Mutating a nanobody against a DUF7660 protein

The binder covers a patch of helices and loops where tyrosine rings lie among acidic side chains, including the glutamate that ends the chain. This surface belongs to a DUF7660 domain-containing protein from a Chitinophagaceae bacterium, and the binder is a 123-residue nanobody. All structures and binding outcomes here are computed predictions, not measurements.

Target sequence: MQFPDTNNINSRESFIEFIELLHADLNQNKEKWENSTLETFLETLAQYAKDIQGYYDYSTPGINADTPSWKVFADMLIGASVYE

Starting nanobody: QVQLQESGGGLVQAGDSLRLSCAASGRTGRFIAMGWFRQAPGKEREFVAASSRRTYYADSVKGRFTISRNNAKNTVYLQMNSLKPEDTAVYYCVARPTPSRKRVTDPDAMDYWGQGTQVTVSS

Here is the predicted structure of the unmutated complex.
């Protein structure tokens, strides 16, 4: 039960590595993904993208989700996998 | 520093209704989930209800209890109808600020716990 630390996702290359890990995680731990189909994942990704600023306000004040970054994109994908 | 404060508990008769409220302080953003667990004497903590993107209920309370939230006030409510003696417990408000692999039904998924409010349902 392990997601990568997204604080180090700051480049295209580190984001590619993250996506590969996320894909492997889906294959190995599918039962732990709340949103494990394309349909549920994309639906929830849109909803979590609306809500993610609340996560940053709690965990990492100063991050603005309206400023695009590799970290923000990765955090949205992780949240979409588990957001109930 | 986040604090959860429950209110609305008390002593009622079987068949009565109660409404629990829980307000969170010390946070400006929305919790990803808020909810309720309960614990009767000598028993393990039991999931009651949670409000996240969707709502979830324990089977024992479905149809009788309704959870709702006021996100602007970081407040969660539990409307408890048709109360039974088996519902007697300390009810804990709970909250989770971030998404997690642990289900909202797992007490270990919750980062914040209130002090609890006693609900006693007499026959």

Numbering is sequential along each chain, not an antibody scheme. Mutations are always in the binder, and each mutant is compared with the template, the best design so far.

1. Is R27F/R103N worth making? Arg27 in CDR1 only grazes target Tyr58, while Arg103 in CDR3 forms a salt bridge with target Glu34. Prediction: probably not; binding falls sharply. No reliable pose emerges. Losing the salt bridge is a plausible cause, but the two mutations cannot be separated.

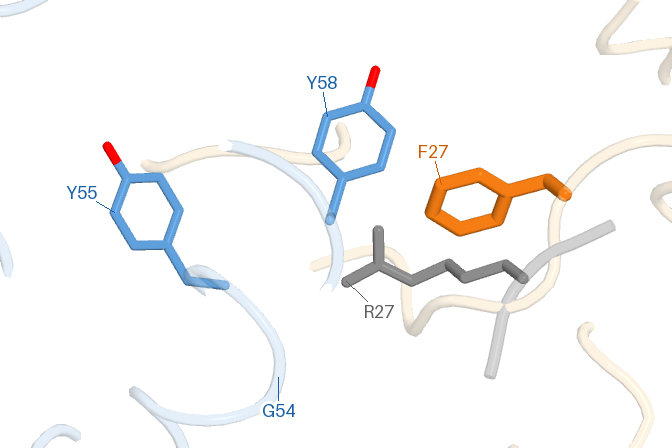
R27F near target Gly54, Tyr55 and Tyr58, with the old side chain gray, the new one orange and target residues blue. Throughout, dashed lines are the polar contacts of just the one model drawn; only those that persist from model to model count as bonds in the text.

2. How does T98I affect the favourability of binding? Thr98 in CDR3 rests against target Tyr55. Prediction: it is essentially unaffected. Isoleucine reaches both Tyr55 and Tyr58, but the added hydrophobic contact brings no evident gain, so the template stays.

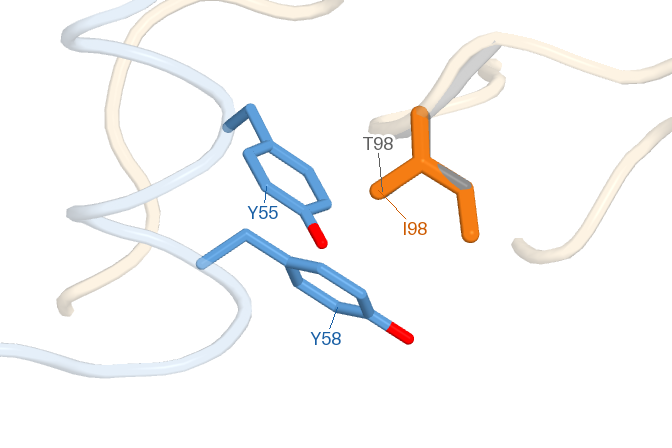
T98I with target Tyr55 and Tyr58.

3. Does I32L/Y112W lose affinity? Ile32 in CDR1 lies against target Tyr48 and Tyr83, and Tyr112 in CDR3 touches and hydrogen-bonds to target Tyr58. Prediction: no, affinity is preserved. Leucine keeps both neighbours, and tryptophan keeps the packing without the hydrogen bond, which may therefore be dispensable. Neither mutation is retained.

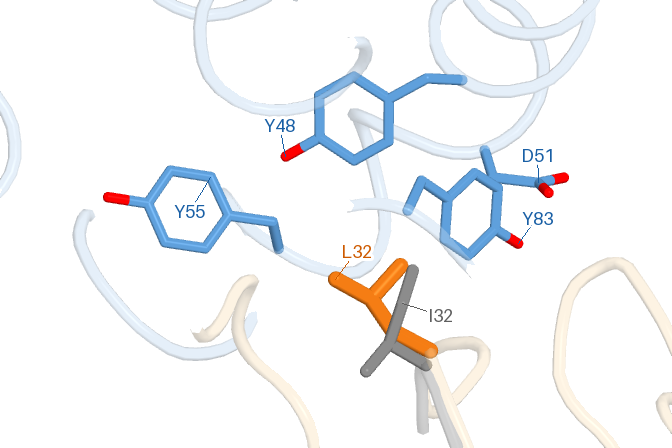
I32L with target Tyr48, Asp51, Tyr55 and Tyr83.

4. Is R53I a poorer binder than the template? Arg53 in CDR2 hydrogen-bonds to target Asn35, Thr44 and the Tyr83 backbone, and lies against Thr44, Gln47, Tyr83 and Glu84. Prediction: yes, a poorer binder. Isoleucine keeps the packing but has no side-chain donors. The lost hydrogen bonds probably matter, even though binder Arg54 picks up one to Asn35.

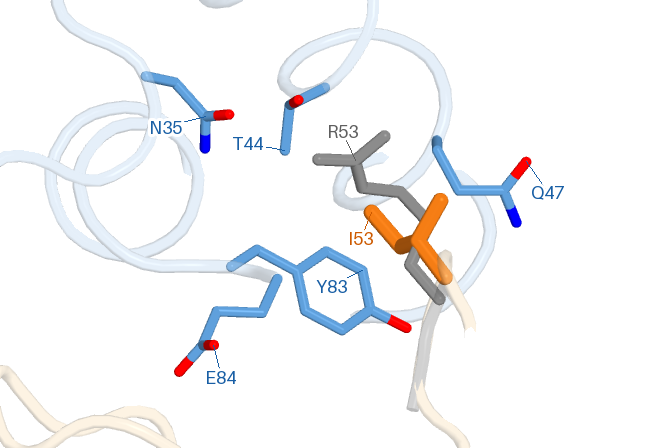
R53I with target Asn35, Thr44, Gln47, Tyr83 and Glu84.

5. What impact does I32V/T98K have on binding strength? Ile32 contacts target Tyr48 and Tyr83, and Thr98 contacts target Tyr55. Prediction: binding strength increases, and this mutant becomes the template. Valine and lysine keep the same partners. An extra positive charge may suit the acidic surface, but no new salt bridge appears, and neither mutation can be credited alone.

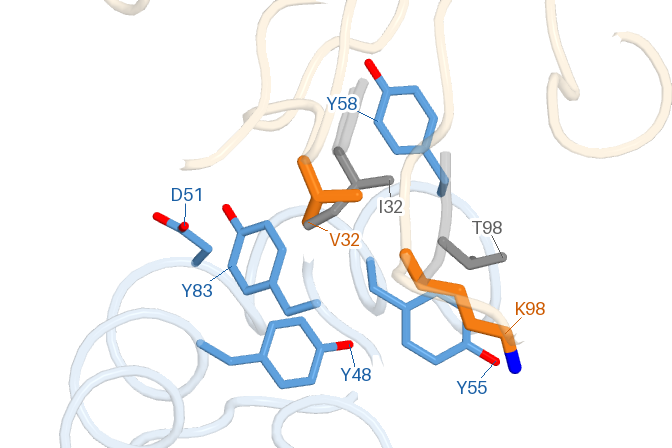
I32V/T98K with target Tyr48, Asp51, Tyr55, Tyr58 and Tyr83.

6. Does R96K weaken binding? Arg96 in CDR3 forms a salt bridge with target Glu84. Prediction: no, it strengthens it, and Lys96 is carried forward. The bridge survives and binder Ser52 now touches Glu84, although binder Val32 leaves target Tyr48. The slimmer cation may let the loops settle more closely around Glu84.

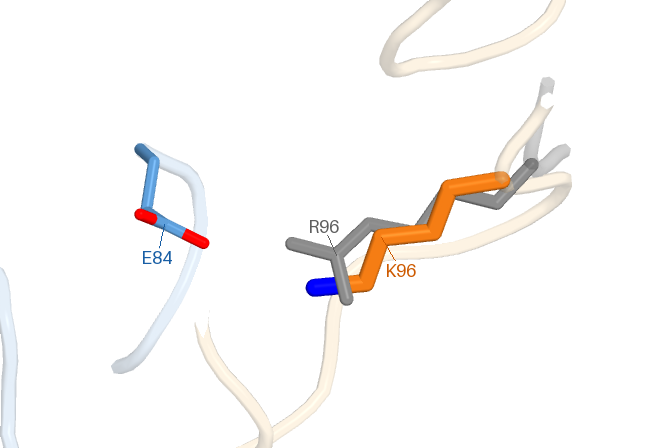
R96K with target Glu84.

7. Is S52Y worth making? Ser52 in CDR2 sits against target Glu84. Prediction: probably not; binding drops steeply. Tyrosine adds contact with target Tyr83, but neighbouring Arg53 loses its hydrogen bonds to target Asn35 and Thr44. The ring is probably too bulky for this spot.

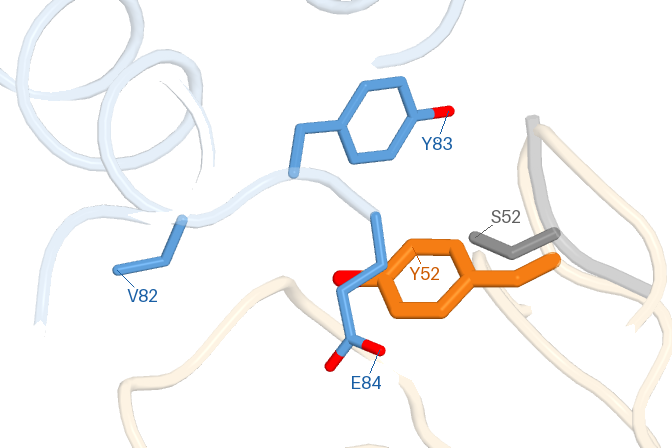
S52Y with target Val82, Tyr83 and Glu84.

8. What does R53W do to the favourability of binding? Arg53 supplies hydrogen bonds to target Asn35, Thr44 and the Tyr83 backbone, as well as packing. Prediction: it goes down. Tryptophan lies against target Glu43, Gln47, Tyr83 and Glu84 but makes none of those bonds, and a new salt bridge from binder Arg54 to Glu43 does not compensate. As with isoleucine, packing seems unable to replace arginine's polar contacts.

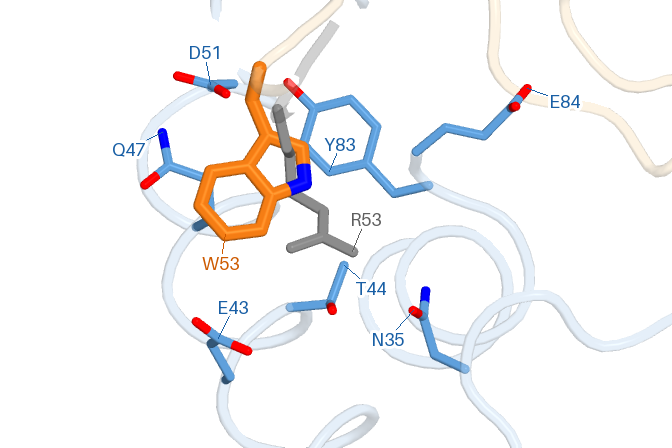
R53W with target Asn35, Glu43, Thr44, Gln47, Tyr83 and Glu84.

9. Does G29M lose affinity? Gly29 in CDR1 just brushes target Gly54 and Asp57. Prediction: yes, affinity is lost. Methionine reaches target Tyr58, so the contacts do not explain the decline. The loop may need glycine's backbone freedom.

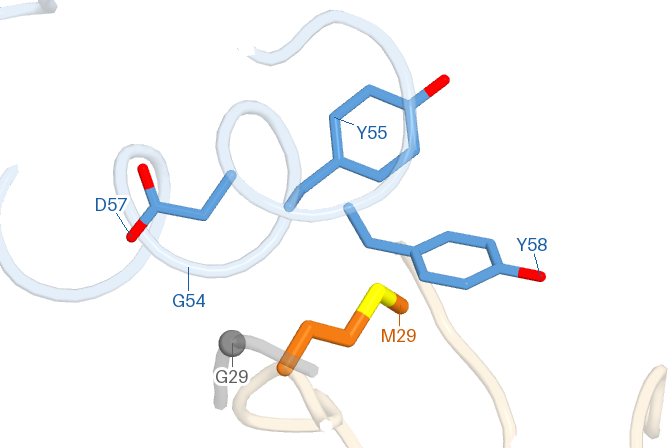
G29M with target Gly54, Tyr55, Asp57 and Tyr58.

10. Is S100A a poorer binder than the template? Ser100 in CDR3 makes only glancing contact with target Val82. Prediction: yes, it binds less well. Alanine touches Val82 just as lightly, leaving the result unexplained by the contacts.

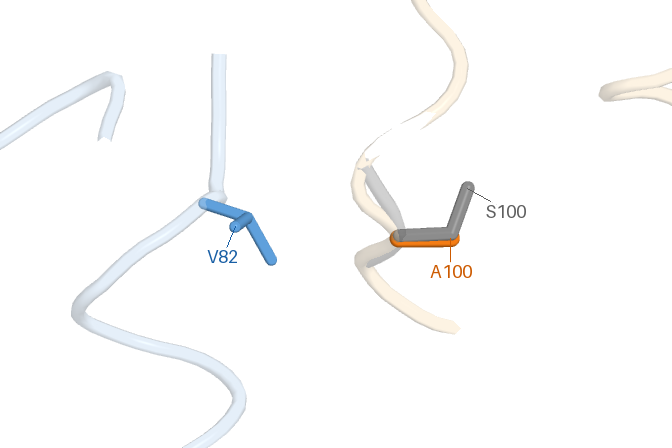
S100A with target Val82.

11. How does S52T change binding strength? Ser52 lies against target Glu84. Prediction: binding strength decreases. Threonine keeps the contact and adds a hydrogen bond to the Glu84 backbone, while binder Arg30 loses its packing against target Asp51, as it does with Tyr52. Even one extra methyl group may crowd this position.

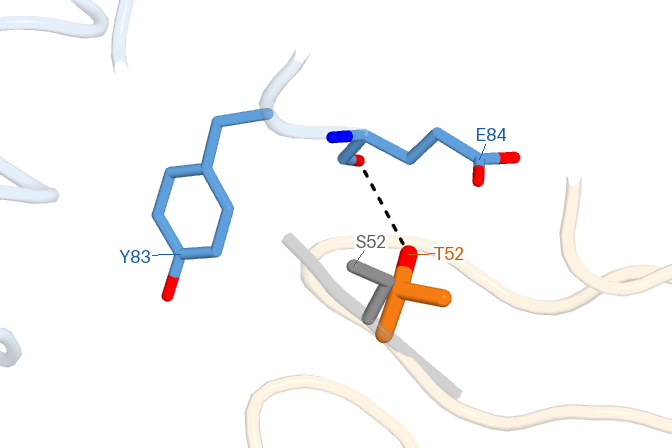
S52T with target Tyr83 and Glu84.

12. Does V32I/Y56N weaken binding? Val32 touches target Tyr83, while Tyr56 in CDR2 rests on target Glu84 and hydrogen-bonds to its backbone. Prediction: yes, it does. Isoleucine regains target Tyr48, but asparagine scarcely reaches Glu84, and binder Ser52 also loses touch with it. A looser hold on Glu84 is a likely cause, though reversing the earlier change at 32 may contribute.

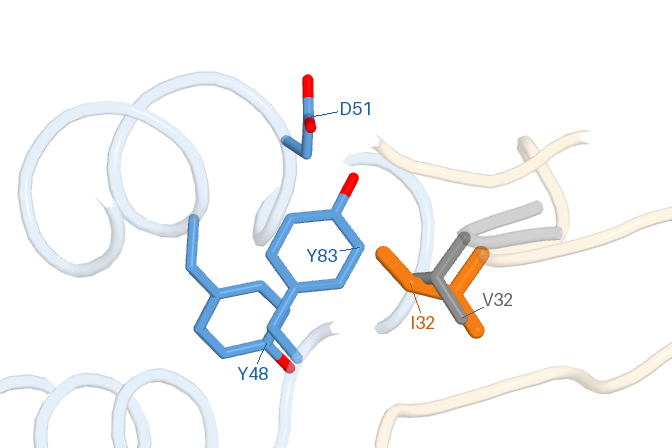
V32I with target Tyr48, Asp51 and Tyr83.

13. Is P99S/S100T worth making? Pro99 in CDR3 nestles among target Tyr48, Gly79, Val82 and Tyr83, and Ser100 grazes Val82. Prediction: probably not; binding falls a long way. The complex cannot be modelled with confidence. Polar serine may suit proline's largely nonpolar site poorly, but Thr100 could share the blame.

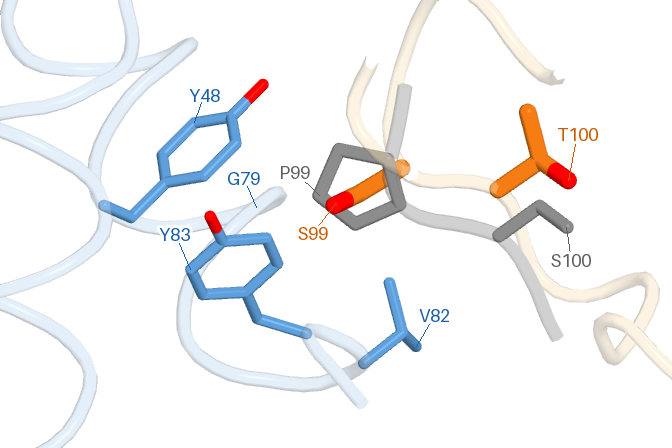
P99S/S100T with target Tyr48, Gly79, Val82 and Tyr83.

14. How does Y112P affect the favourability of binding? In this template, Tyr112 leans on target Tyr58 without a hydrogen bond. Prediction: it goes up, and the mutant becomes the template. Proline keeps the contact, the backbone of binder Asp111 gains a hydrogen bond to Tyr58, and binder Val32 returns to target Tyr48. Proline may hold this end of CDR3 in a shape that fits Tyr58.

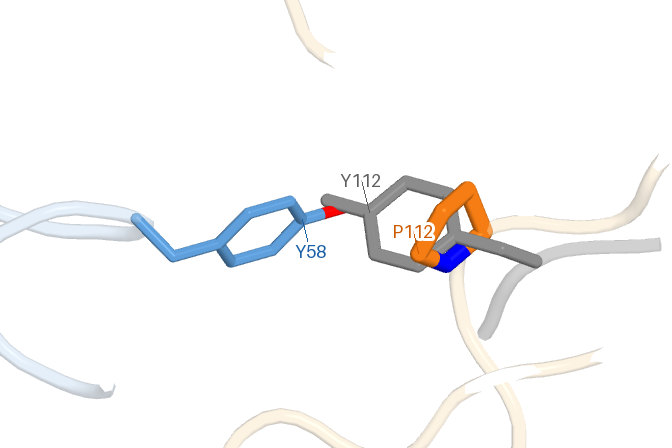
Y112P with target Tyr58.

15. Does F31R/V104I lose affinity? Phe31 in CDR1 contacts target Tyr58, while Val104 in CDR3 touches target Glu84 and bonds to it through its own backbone. Prediction: yes, a great deal is lost. The binder shifts, Arg31 finds no stable partner and Ile104 hardly meets Glu84. Binder Arg30 also loses its salt bridge to target Asp51, and Val32 leaves both its tyrosines. Either mutation could be responsible.

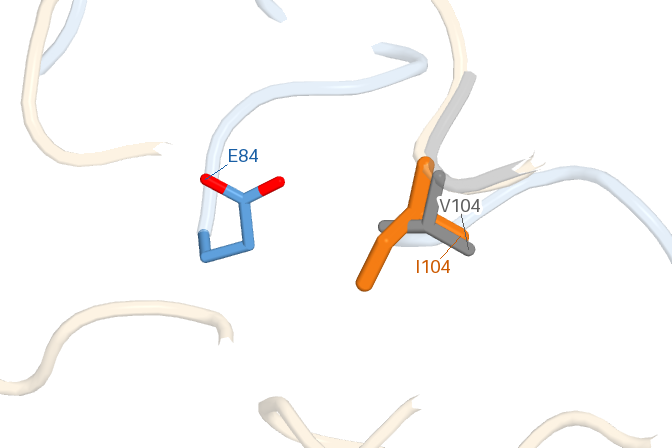
V104I with target Glu84, the old binder laid onto the new pose.

16. Is P99G a poorer binder than the template? Pro99 fills the space between target Tyr48, Gly79, Val82 and Tyr83. Prediction: no, a roughly equivalent binder, so the template stays. The pose shifts, and glycine's backbone hydrogen-bonds to Tyr48 and Tyr83. CDR2 gains hydrogen bonds to target Glu34, Asn35 and Glu84. These may offset the loss of the Arg30 bridge to target Asp51 and of the Val2 and Phe31 contacts with target Tyr58.

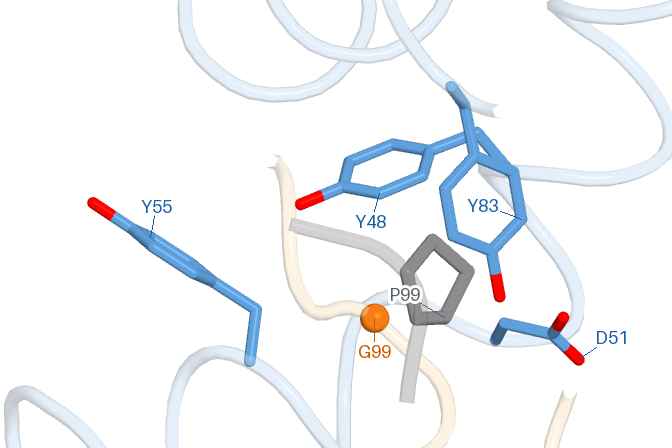
P99G with target Tyr48, Asp51, Tyr55 and Tyr83, the old binder laid onto the new pose.

17. What impact does P99A have on binding strength? The same proline is replaced, with its contacts to target Tyr48, Gly79, Val82 and Tyr83. Prediction: binding strength decreases greatly. The pose shifts again. Alanine makes backbone hydrogen bonds like glycine's and touches target Tyr48, Asp51, Ile52 and Tyr55, while the same Arg30, Val2 and Phe31 contacts disappear. The contacts do not explain the gap between the two mutants; perhaps only glycine takes up the shifted arrangement without strain.

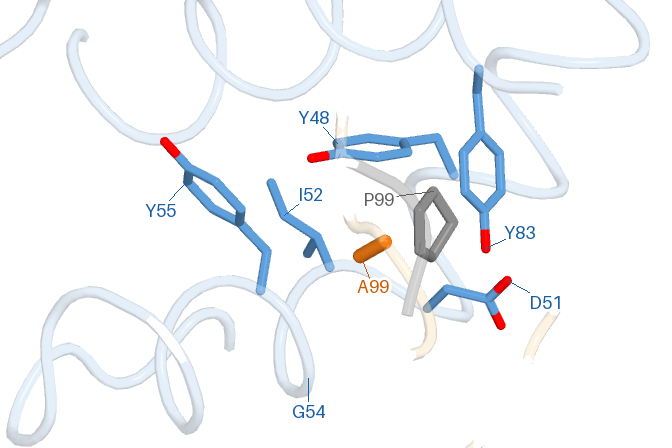
P99A with target Tyr48, Asp51, Ile52, Tyr55 and Tyr83, the old binder laid onto the new pose.

The best design is mutant 14, carrying I32V/R96K/T98K/Y112P. Its interface is modelled with confidence, and it is predicted to bind far better than the starting nanobody.

Final nanobody: QVQLQESGGGLVQAGDSLRLSCAASGRTGRFVAMGWFRQAPGKEREFVAASSRRTYYADSVKGRFTISRNNAKNTVYLQMNSLKPEDTAVYYCVAKPKPSRKRVTDPDAMDPWGQGTQVTVSS

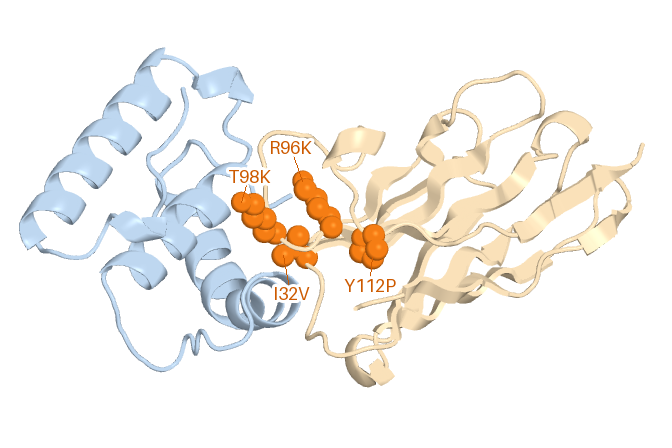
The final complex, with the target pale blue, the binder pale orange and side chains that differ from the start as orange spheres.

On this target, the predictions favor positive charges facing the acidic residues. Binder Arg30 pairs with Asp51, Arg101 with Asp25, Arg54 and Arg103 with Glu34, and Lys96 with Glu84, where lysine does better than arginine. Binder Ser52, Tyr56 and Val104 also surround Glu84. Position 52 does best small, and position 53 with arginine's long, hydrogen-bonding side chain.

Against the target's tyrosines, the predictions favor close-fitting side chains. Binder Val32 and Pro99 meet Tyr48 and Tyr83, and Lys98 lies along Tyr55, although Val32 and Lys98 show their benefit only as a pair. Target Tyr58 is met by binder Val2, Phe31, Pro97 and Pro112, with hydrogen bonds from Asp111.

The predictions argue against enlarging Ser52, making position 53 hydrophobic, or putting methionine at 29 or alanine at 100. At 99, glycine is tolerated in a shifted pose, but alanine is not. The paired changes that remove Arg103, Tyr56, or Phe31 and Val104 also fare badly. An added contact is no guarantee of better predicted binding, especially when existing hydrogen bonds are lost in making it.